The site studied here, on the ribonuclease VapC from a Bacillota bacterium, poses a mixed chemical problem. Its helices display a greasy surface that includes Trp13, Leu17, Phe31, Phe67 and Ile70, amid charged residues such as Glu28, Arg58 and Glu69. A binder must cover the hydrocarbon without stranding polar groups away from water.

Target sequence: MRAVKVFVDTSAWIALLALKDAHHIHAEGAFAGLLAGNALVVTSNYIVDETVTWLRMRAGYEVAVSFREIIYQSQECSRLHLAWITEPIERKAWELFTRHPGLKLSLTDCTTAVLAAQLKLHIWSYDSDFAAIGCSVWAD

The starting design, a 90-residue minibinder, meets this surface with two helices.

Starting sequence: DEDDEKKKKIKKKKKKFKKQIKKLKKLKKKAEKKAEKKDKEKDDDDDDDDDDLKDIIGILKGLIKMLALLAPPPDFKLLKKMEEKEEKKQ

Backbone model:
Amino acid sequence: MRAVKVFVDTSAWIALLALKDAHHIHAEGAFAGLLAGNALVVTSNYIVDETVTWLRMRAGYEVAVSFREIIYQSQECSRLHLAWITEPIERKAWELFTRHPGLKLSLTDCTTAVLAAQLKLHIWSYDSDFAAIGCSVWAD
Amino acid sequence: DEDDEKKKKIKKKKKKFKKQIKKLKKLKKKAEKKAEKKDKEKDDDDDDDDDDLKDIIGILKGLIKMLALLAPPPDFKLLKKMEEKEEKKQ
Repeated sequence: MRAVKVFVDTSAWIALLALKDAHHIHAEGAFAGLLAGNALVVTSNYIVDETVTWLRMRAGYEVAVSFREIIYQSQECSRLHLAWITEPIERKAWELFTRHPGLKLSLTDCTTAVLAAQLKLHIWSYDSDFAAIGCSVWAD
Repeated sequence: DEDDEKKKKIKKKKKKFKKQIKKLKKLKKKAEKKAEKKDKEKDDDDDDDDDDLKDIIGILKGLIKMLALLAPPPDFKLLKKMEEKEEKKQ
């Protein structure tokens, strides 16, 4: 049997890290359960960009740098895969973005949707708009 | 020997994780001391600076937990052998 693979978006990283986030308790338990079950965590460079930027503004330089270092160390241990948004993926994400003017999806959200569909991954996110566009949303 | 090379790689990875955990704990302690000092200088103040430091401390706790969960076990190969032996008992 293959281990579970989950695509972690910015809202999930923030929920895991920010004590006052409304989803923090759920995110802590979900992350611990995923790792105990030997799941592969997938994220993207666009999501790391957003999360590092959020941390820089909220918690300072040293915290933001530490998060990125943990991402790369985790990939070295094969516990995490950092996927890169290529030009073809970005173009498909732009098309998706323009098809849904009534939703509050960011362009980064659209790159997540495209990449997760190509990789056949469930998305761990607290943004309900992923389900609205037909993405497979992870449920623990 | 191939087994010896795997042990060296695991040991190096464990050392990296331990060093990063030490760094994060040092940052958390520094933030905690800064928050304690501000509390002593302000009697009844619930200002944004206190909330910011509490947020930073909370995020540092989260990072330490995240890194600890991602760290390889101390002796993964031995633990796997022990688990296989216990399964064979019953």

Every structure and binding verdict here comes from computation, not experiment. Each mutant is compared with the parent sequence, the best design so far, and its replacements are carried forward only if it does better.

The binder's Lys13 touches target Cys77 and hydrogen-bonds to the backbone of Glu76, while its Gly58 grazes target Leu17 and Leu19. Which word fits the predicted binding of Lys13Val/Gly58Ile: stronger or weaker?

Result: Neither; it is about equal. Val13 keeps the Cys77 contact without the hydrogen bond, and Ile58 rests against Leu19. Small gains and losses may cancel.

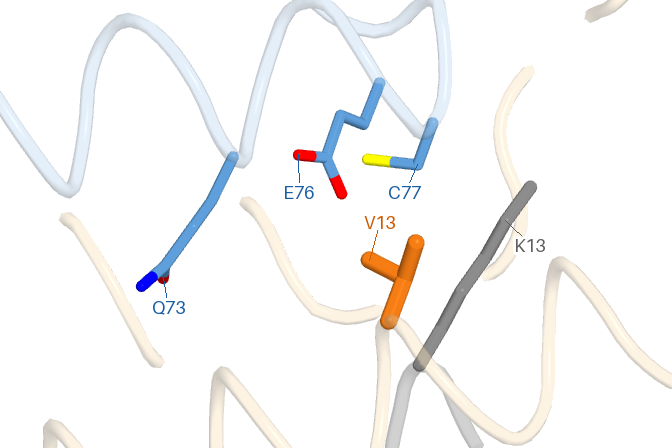
Lys13Val near target Gln73, Glu76 and Cys77, with the old side chain gray, the new one orange and target residues blue. Here and below, any dashes link polar atoms that lie close in one sampled model; only those that persist from model to model count as bonds in the text.

Binder Lys23 and Asp51 form salt bridges with target Glu69 and Lys20, respectively. Is Lys23Arg/Asp51Met predicted to be a stronger or weaker binder than the parent sequence?

Result: Neither, it is about on par. Arg23 preserves the bridge to Glu69, while Met51 finds no lasting partner. The Asp51 bridge appears dispensable, perhaps because water competes for exposed charges.

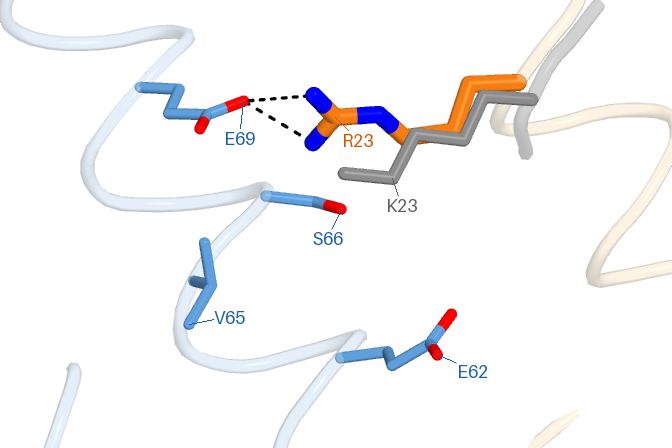
Lys23Arg beside target Glu62, Ser66 and Glu69.

Leu63, in the binder's second helix, nestles against target Leu17, Phe67 and Ile70. Would Leu63Pro hurt how the binder sticks?

Result: Yes, it is predicted to hurt badly. No reliable bound arrangement emerges. Proline lacks both leucine's reach and the backbone NH that a helix needs, so it probably damages packing and helix together.

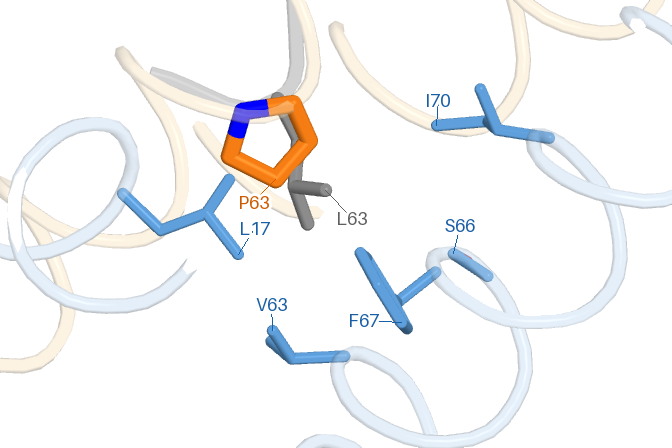
Leu63Pro among target Leu17, Phe67 and Ile70.

The binder's Leu27 lies against target Glu62, its Asp55 pairs with target Lys20 and Arg58, and its loop residue Pro72 brushes target Cys77. Can you tell whether Leu27Ile/Asp55Asn/Pro72Val compromises binding?

Result: Predicted binding is intact, at about the same level. Ile27 still meets Glu62, Asn55 holds no steady contact, and the Val72 backbone hydrogen-bonds to target Arg79. Either the lost salt bridges matter little or the gains offset them.

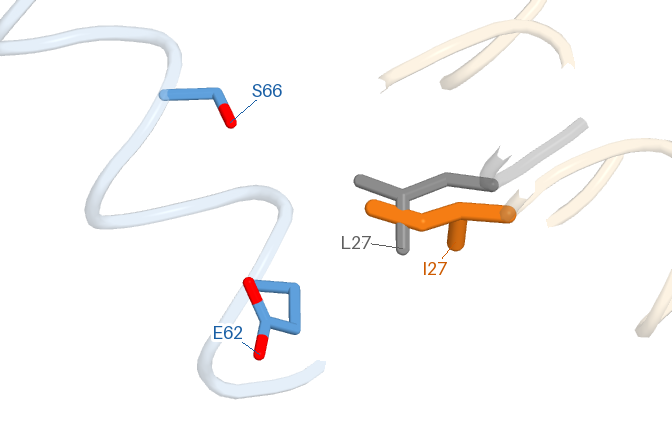
Leu27Ile next to target Glu62 and Ser66.

Binder Leu24 skims target Ser66 and Ile70, binder Leu27 contacts Glu62, and binder Leu67 leans on Ile70. Does Leu24Phe/Leu27Ala/Leu67Phe improve binding, or is it a liability?

Result: It is a predicted liability. Phe24 reaches target Val63 and Ser66, Phe67 stays on Ile70, and Ala27 loses touch. The binder shifts, separating its Leu63 from target Leu17 and its Met66 from target Phe31. The rings may be too bulky, though the alanine could also contribute.

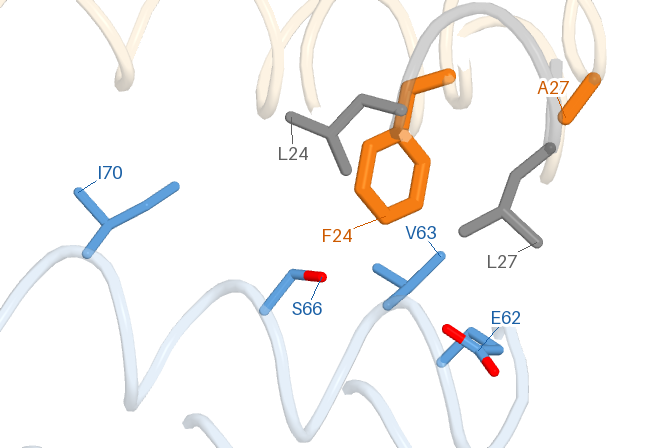
Leu24Phe/Leu27Ala facing target Glu62, Val63, Ser66 and Ile70.

The binder's Leu60 presses against target Val63. Is stronger or weaker the word for the modelled binding of Leu60Thr?

Result: Stronger, and Thr60 joins the parent sequence. Threonine hardly reaches Val63, but neighboring binder Ile59 gains contact with target Ala18. A smaller side chain may let the helix settle more comfortably.

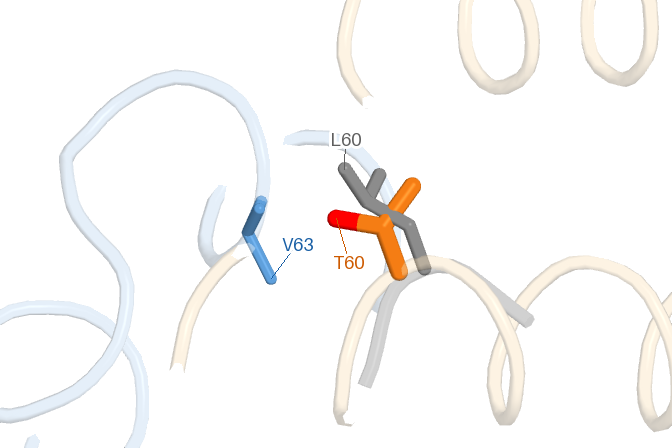
Leu60Thr opposite target Val63.

Binder Leu24 sits at the fringe of target Ser66 and Ile70, while binder Ile59 fits among target Leu17, Ala18, Trp54, Leu55 and Ala59. Should Leu24Tyr/Ile59Val bind more strongly or more weakly than the parent sequence?

Result: Far more weakly, by prediction, with no dependable placement on the target. Valine may underfill the pocket, or tyrosine may crowd the interface; their effects cannot be separated.

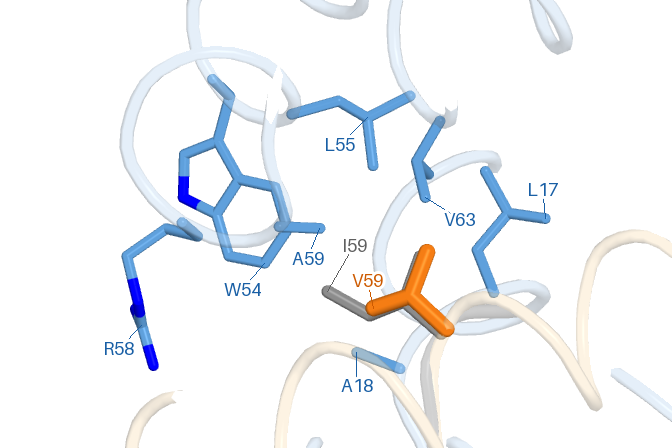
Ile59Val amid target Leu17, Ala18, Trp54, Leu55 and Ala59.

The binder's Lys13 lies along target Glu76 and Cys77, hydrogen-bonding to the Glu76 backbone. Would Lys13Arg hurt the binder's hold?

Result: No, the prediction shows no real effect. Arg13 retains the hydrogen bond and the Cys77 contact, as suits another long, positive side chain.

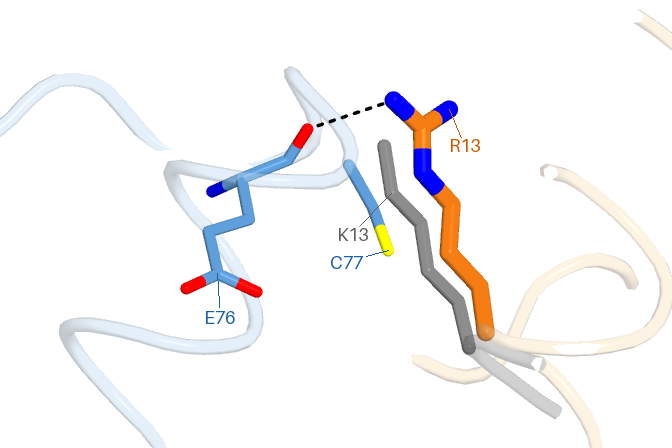
Lys13Arg alongside target Glu76 and Cys77.

Binder Leu27 rests on target Glu62. Is binding compromised by Leu27Val?

Result: No, modelled binding stays about the same. Val27 still reaches Glu62, and binder Lys23 gains a salt bridge to that residue. With isoleucine also tolerated earlier, this position seems indifferent to the exact aliphatic shape.

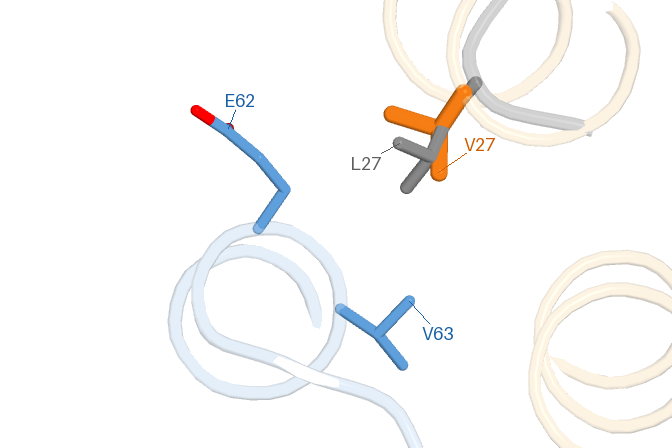
Leu27Val near target Glu62 and Val63.

Binder Lys13 contacts target Glu76 and Cys77, with a hydrogen bond to the former's backbone, and binder Gly58 only just meets target Leu17 and Leu19. Is Lys13Val/Gly58Asp an improvement or a liability?

Result: It improves predicted binding, and both replacements are kept. Val13 lies against target Gln73, Glu76 and Cys77. Asp58 tucks against the target's Ala18, Leu19 and Lys20, hydrogen-bonding to the backbone of the last two. A carboxylate suits a loop's free NH groups, although this mutant alone cannot apportion the credit.

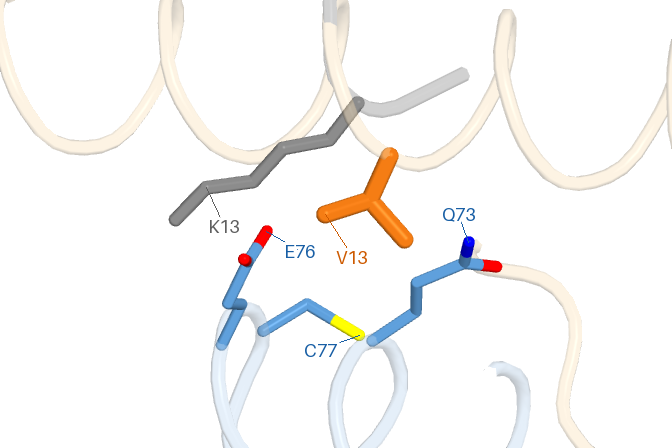
Lys13Val against target Gln73, Glu76 and Cys77.

The binder's Lys65 pairs with target Glu28, and its Met66 sits among target Trp13, Leu16, Leu17, Phe31 and Phe67. Its Leu69 covers target Phe31 and Ala32 and makes a backbone hydrogen bond to Arg79. Which describes the binding of Lys65His/Met66Trp/Leu69Phe: stronger or weaker?

Result: Much weaker in the prediction, which yields no trustworthy complex. Rigid rings may not fit where flexible methionine and leucine do, and mostly neutral histidine is a poor partner for glutamate. Any of these could be responsible.

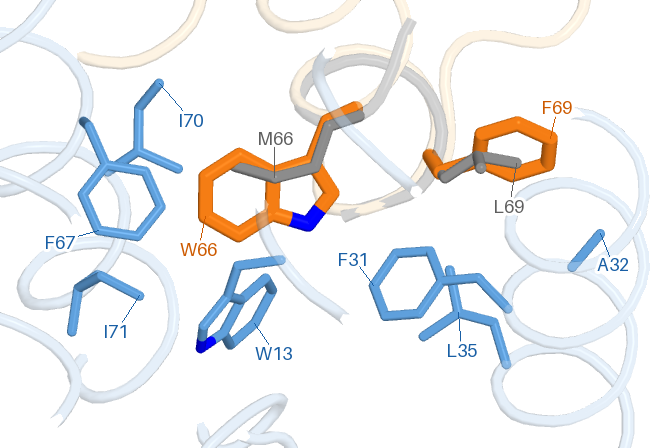
Met66Trp/Leu69Phe by target Trp13, Phe31, Ala32 and Phe67.

Binder Lys65 bridges to target Glu28, binder Leu69 contacts Phe31 and Ala32, and binder Leu70 touches Phe31, Leu35, Ser74 and Leu80. Both leucines hydrogen-bond through their backbones to target Arg79. Is Lys65Asn/Leu69Val/Leu70Tyr a stronger or weaker binder than the parent sequence?

Result: It is predicted to be far weaker. Asn65 scarcely reaches Glu28, Val69 trades Phe31 for Leu35, and the backbone bonds to Arg79 disappear. Tyr70 hydrogen-bonds to Ser74, but binder Met66 loses target Leu17 and Phe67. Reshaping this end of the helix apparently disturbs the core packing.

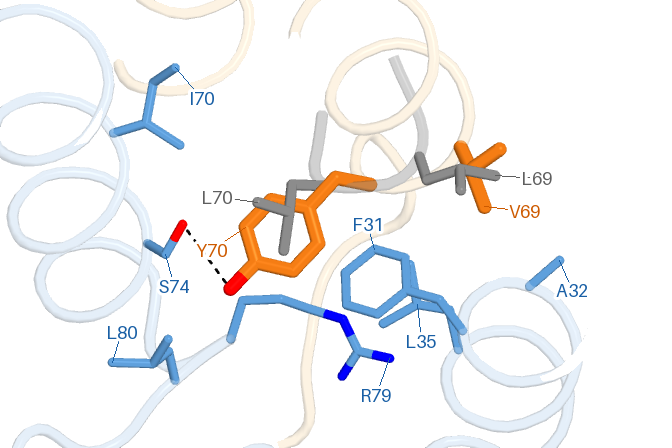
Leu69Val/Leu70Tyr with target Phe31, Ala32, Leu35, Ser74 and Arg79.

The binder's Phe17 lies on target Gln73, and its Leu69 meets target Phe31, Ala32 and, through the backbone, Arg79. Would Phe17Asn/Leu69Glu hurt binding?

Result: Yes, the expected damage is large. Asn17 makes only glancing contact with Gln73, and Glu69 of the mutant sits on Phe31 and Ala32, a probably costly place for a charge. Binder Asp58 also loses its hydrogen bonds to the target loop. Either replacement may be at fault.

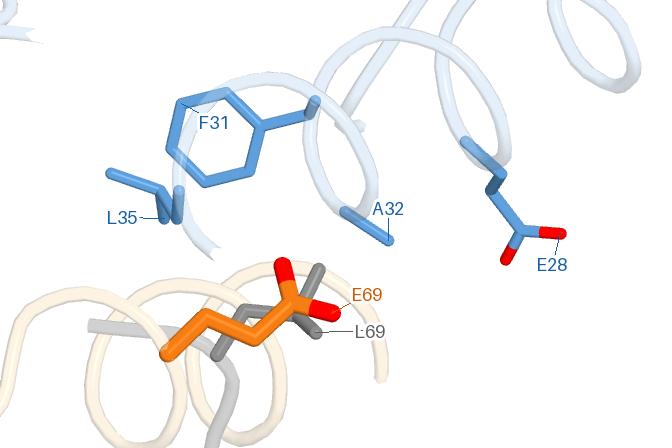
Leu69Glu beside target Glu28, Phe31, Ala32 and Leu35.

Binder Asp58 contacts target Ala18, Leu19 and Lys20 and hydrogen-bonds to that loop's backbone. Can you say whether Asp58Ile compromises binding?

Result: Yes, predicted binding is compromised. Ile58 still touches Leu19 and Lys20, but its side chain cannot hydrogen-bond. This lone change supports the inference that aspartate's polar grip drove the gain from Lys13Val/Gly58Asp.

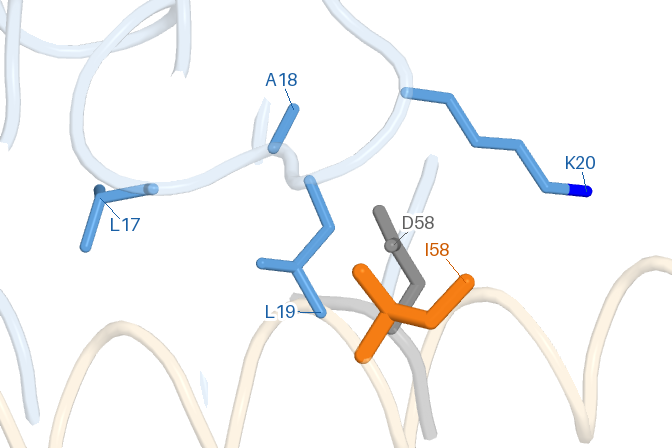
Asp58Ile at target Leu17, Ala18, Leu19 and Lys20.

The binder's Ile56 rests on target Ala59, its Asp58 hydrogen-bonds to the backbone of target Leu19 and Lys20, and its Leu67 touches target Ile70. Does Ile56Leu/Asp58Glu/Leu67Lys improve binding or detract from it?

Result: It is a severe liability in the model. Leu56 only brushes target Ala59 and Val63, while Lys67 stays by Ile70 and hydrogen-bonds to target Gln73. Glu58 touches the loop without the hydrogen bonds, suggesting that length matters as well as charge, though all three changes may contribute.

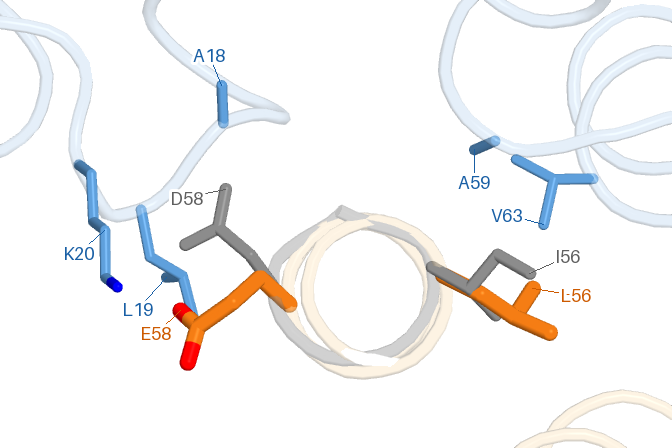
Ile56Leu/Asp58Glu near target Ala18, Leu19, Lys20, Ala59 and Val63.

Binder Gln20 hydrogen-bonds to target Glu69, binder Asp52 has no stable partner, and binder Lys65 pairs with target Glu28. Which word suits the binding of Gln20Leu/Asp52Glu/Lys65Arg: stronger or weaker?

Result: Stronger, as computed, and all three enter the parent sequence. Leu20 lies against target Ser66 and Glu69, Glu52 grazes target Arg58, and Arg65 adds packing to the Glu28 salt bridge. Binder Lys16 switches its bridge from target Glu76 to Glu69. Broader contact with charges still paired may explain the gain, but no replacement is isolated.

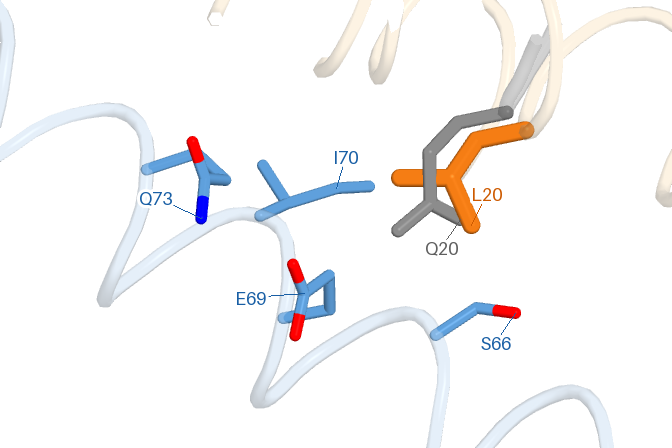
Gln20Leu facing target Ser66, Glu69, Ile70 and Gln73.

The binder's Thr60 makes only faint contact with target Val63. Is Thr60Leu a stronger or weaker binder than the parent sequence?

Result: Far weaker, according to the prediction. Leu60 regains Val63, but binder Val13 and Phe17 lose target Gln73, and Phe17 also leaves Ile70. Threonine thus beats leucine in two backgrounds, possibly because extra bulk here pushes the first helix out of place.

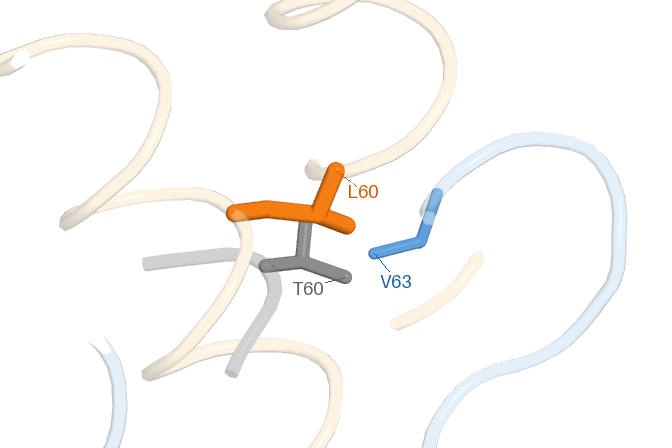
Thr60Leu next to target Val63.

Binder Asp55 forms a salt bridge with target Arg58. Would Asp55Asn hurt the binder's grip?

Result: No, little effect is expected. Asn55 hydrogen-bonds to the Arg58 backbone and touches target Ala59. As with the earlier asparagine here, the charge seems optional.

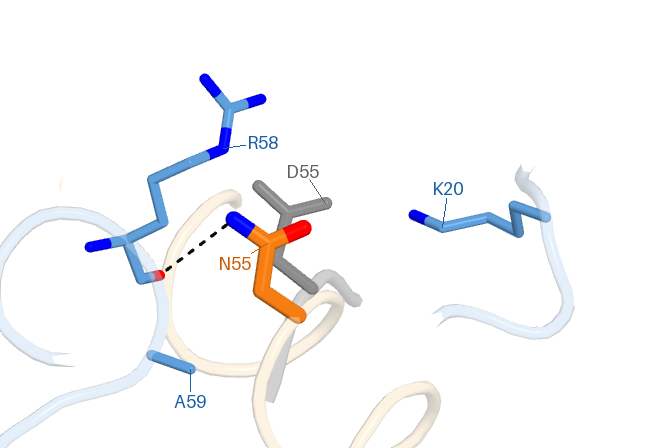
Asp55Asn with target Lys20, Arg58 and Ala59.

The best design overall carries Lys13Val/Gln20Leu/Asp52Glu/Gly58Asp/Leu60Thr/Lys65Arg. Its predicted binding is far better than that of the starting design, and its interface is modelled with confidence.

Final sequence: DEDDEKKKKIKKVKKKFKKLIKKLKKLKKKAEKKAEKKDKEKDDDDDDDDDELKDIIDITKGLIRMLALLAPPPDFKLLKKMEEKEEKKQ

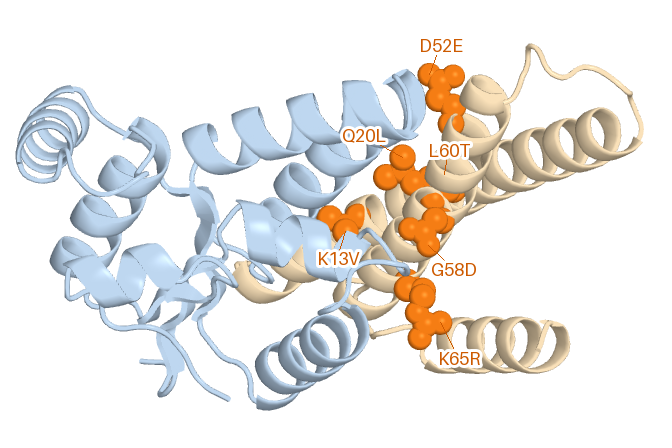
The whole final complex, with the target pale blue, the binder pale orange and side chains that differ from the start as orange spheres.

For this target, the predictions favor a nonpolar stripe along the binder's second helix: Ile59 by target Trp54, Leu63 and Met66 on target Leu17, Phe67 and Ile70, and Leu69 and Leu70 over target Phe31. The best-supported choices beside it are a short hydrogen-bond acceptor, aspartate, at binder position 58 to grip the target loop, and a small threonine at 60. The best design also uses binder Phe17 and Leu20 as nonpolar cover and Arg65 as a positive partner for target Glu28, though none is tested alone. Binder positions 13, 23, 27, 51 and 55 appear more forgiving.

The predictions disfavor proline at binder position 63, isoleucine at 58 and leucine at 60. With less certainty, since these changes come in groups, they also argue against glutamate at 58, aromatic rings at 24, and rings, charges or shorter side chains within the nonpolar stripe.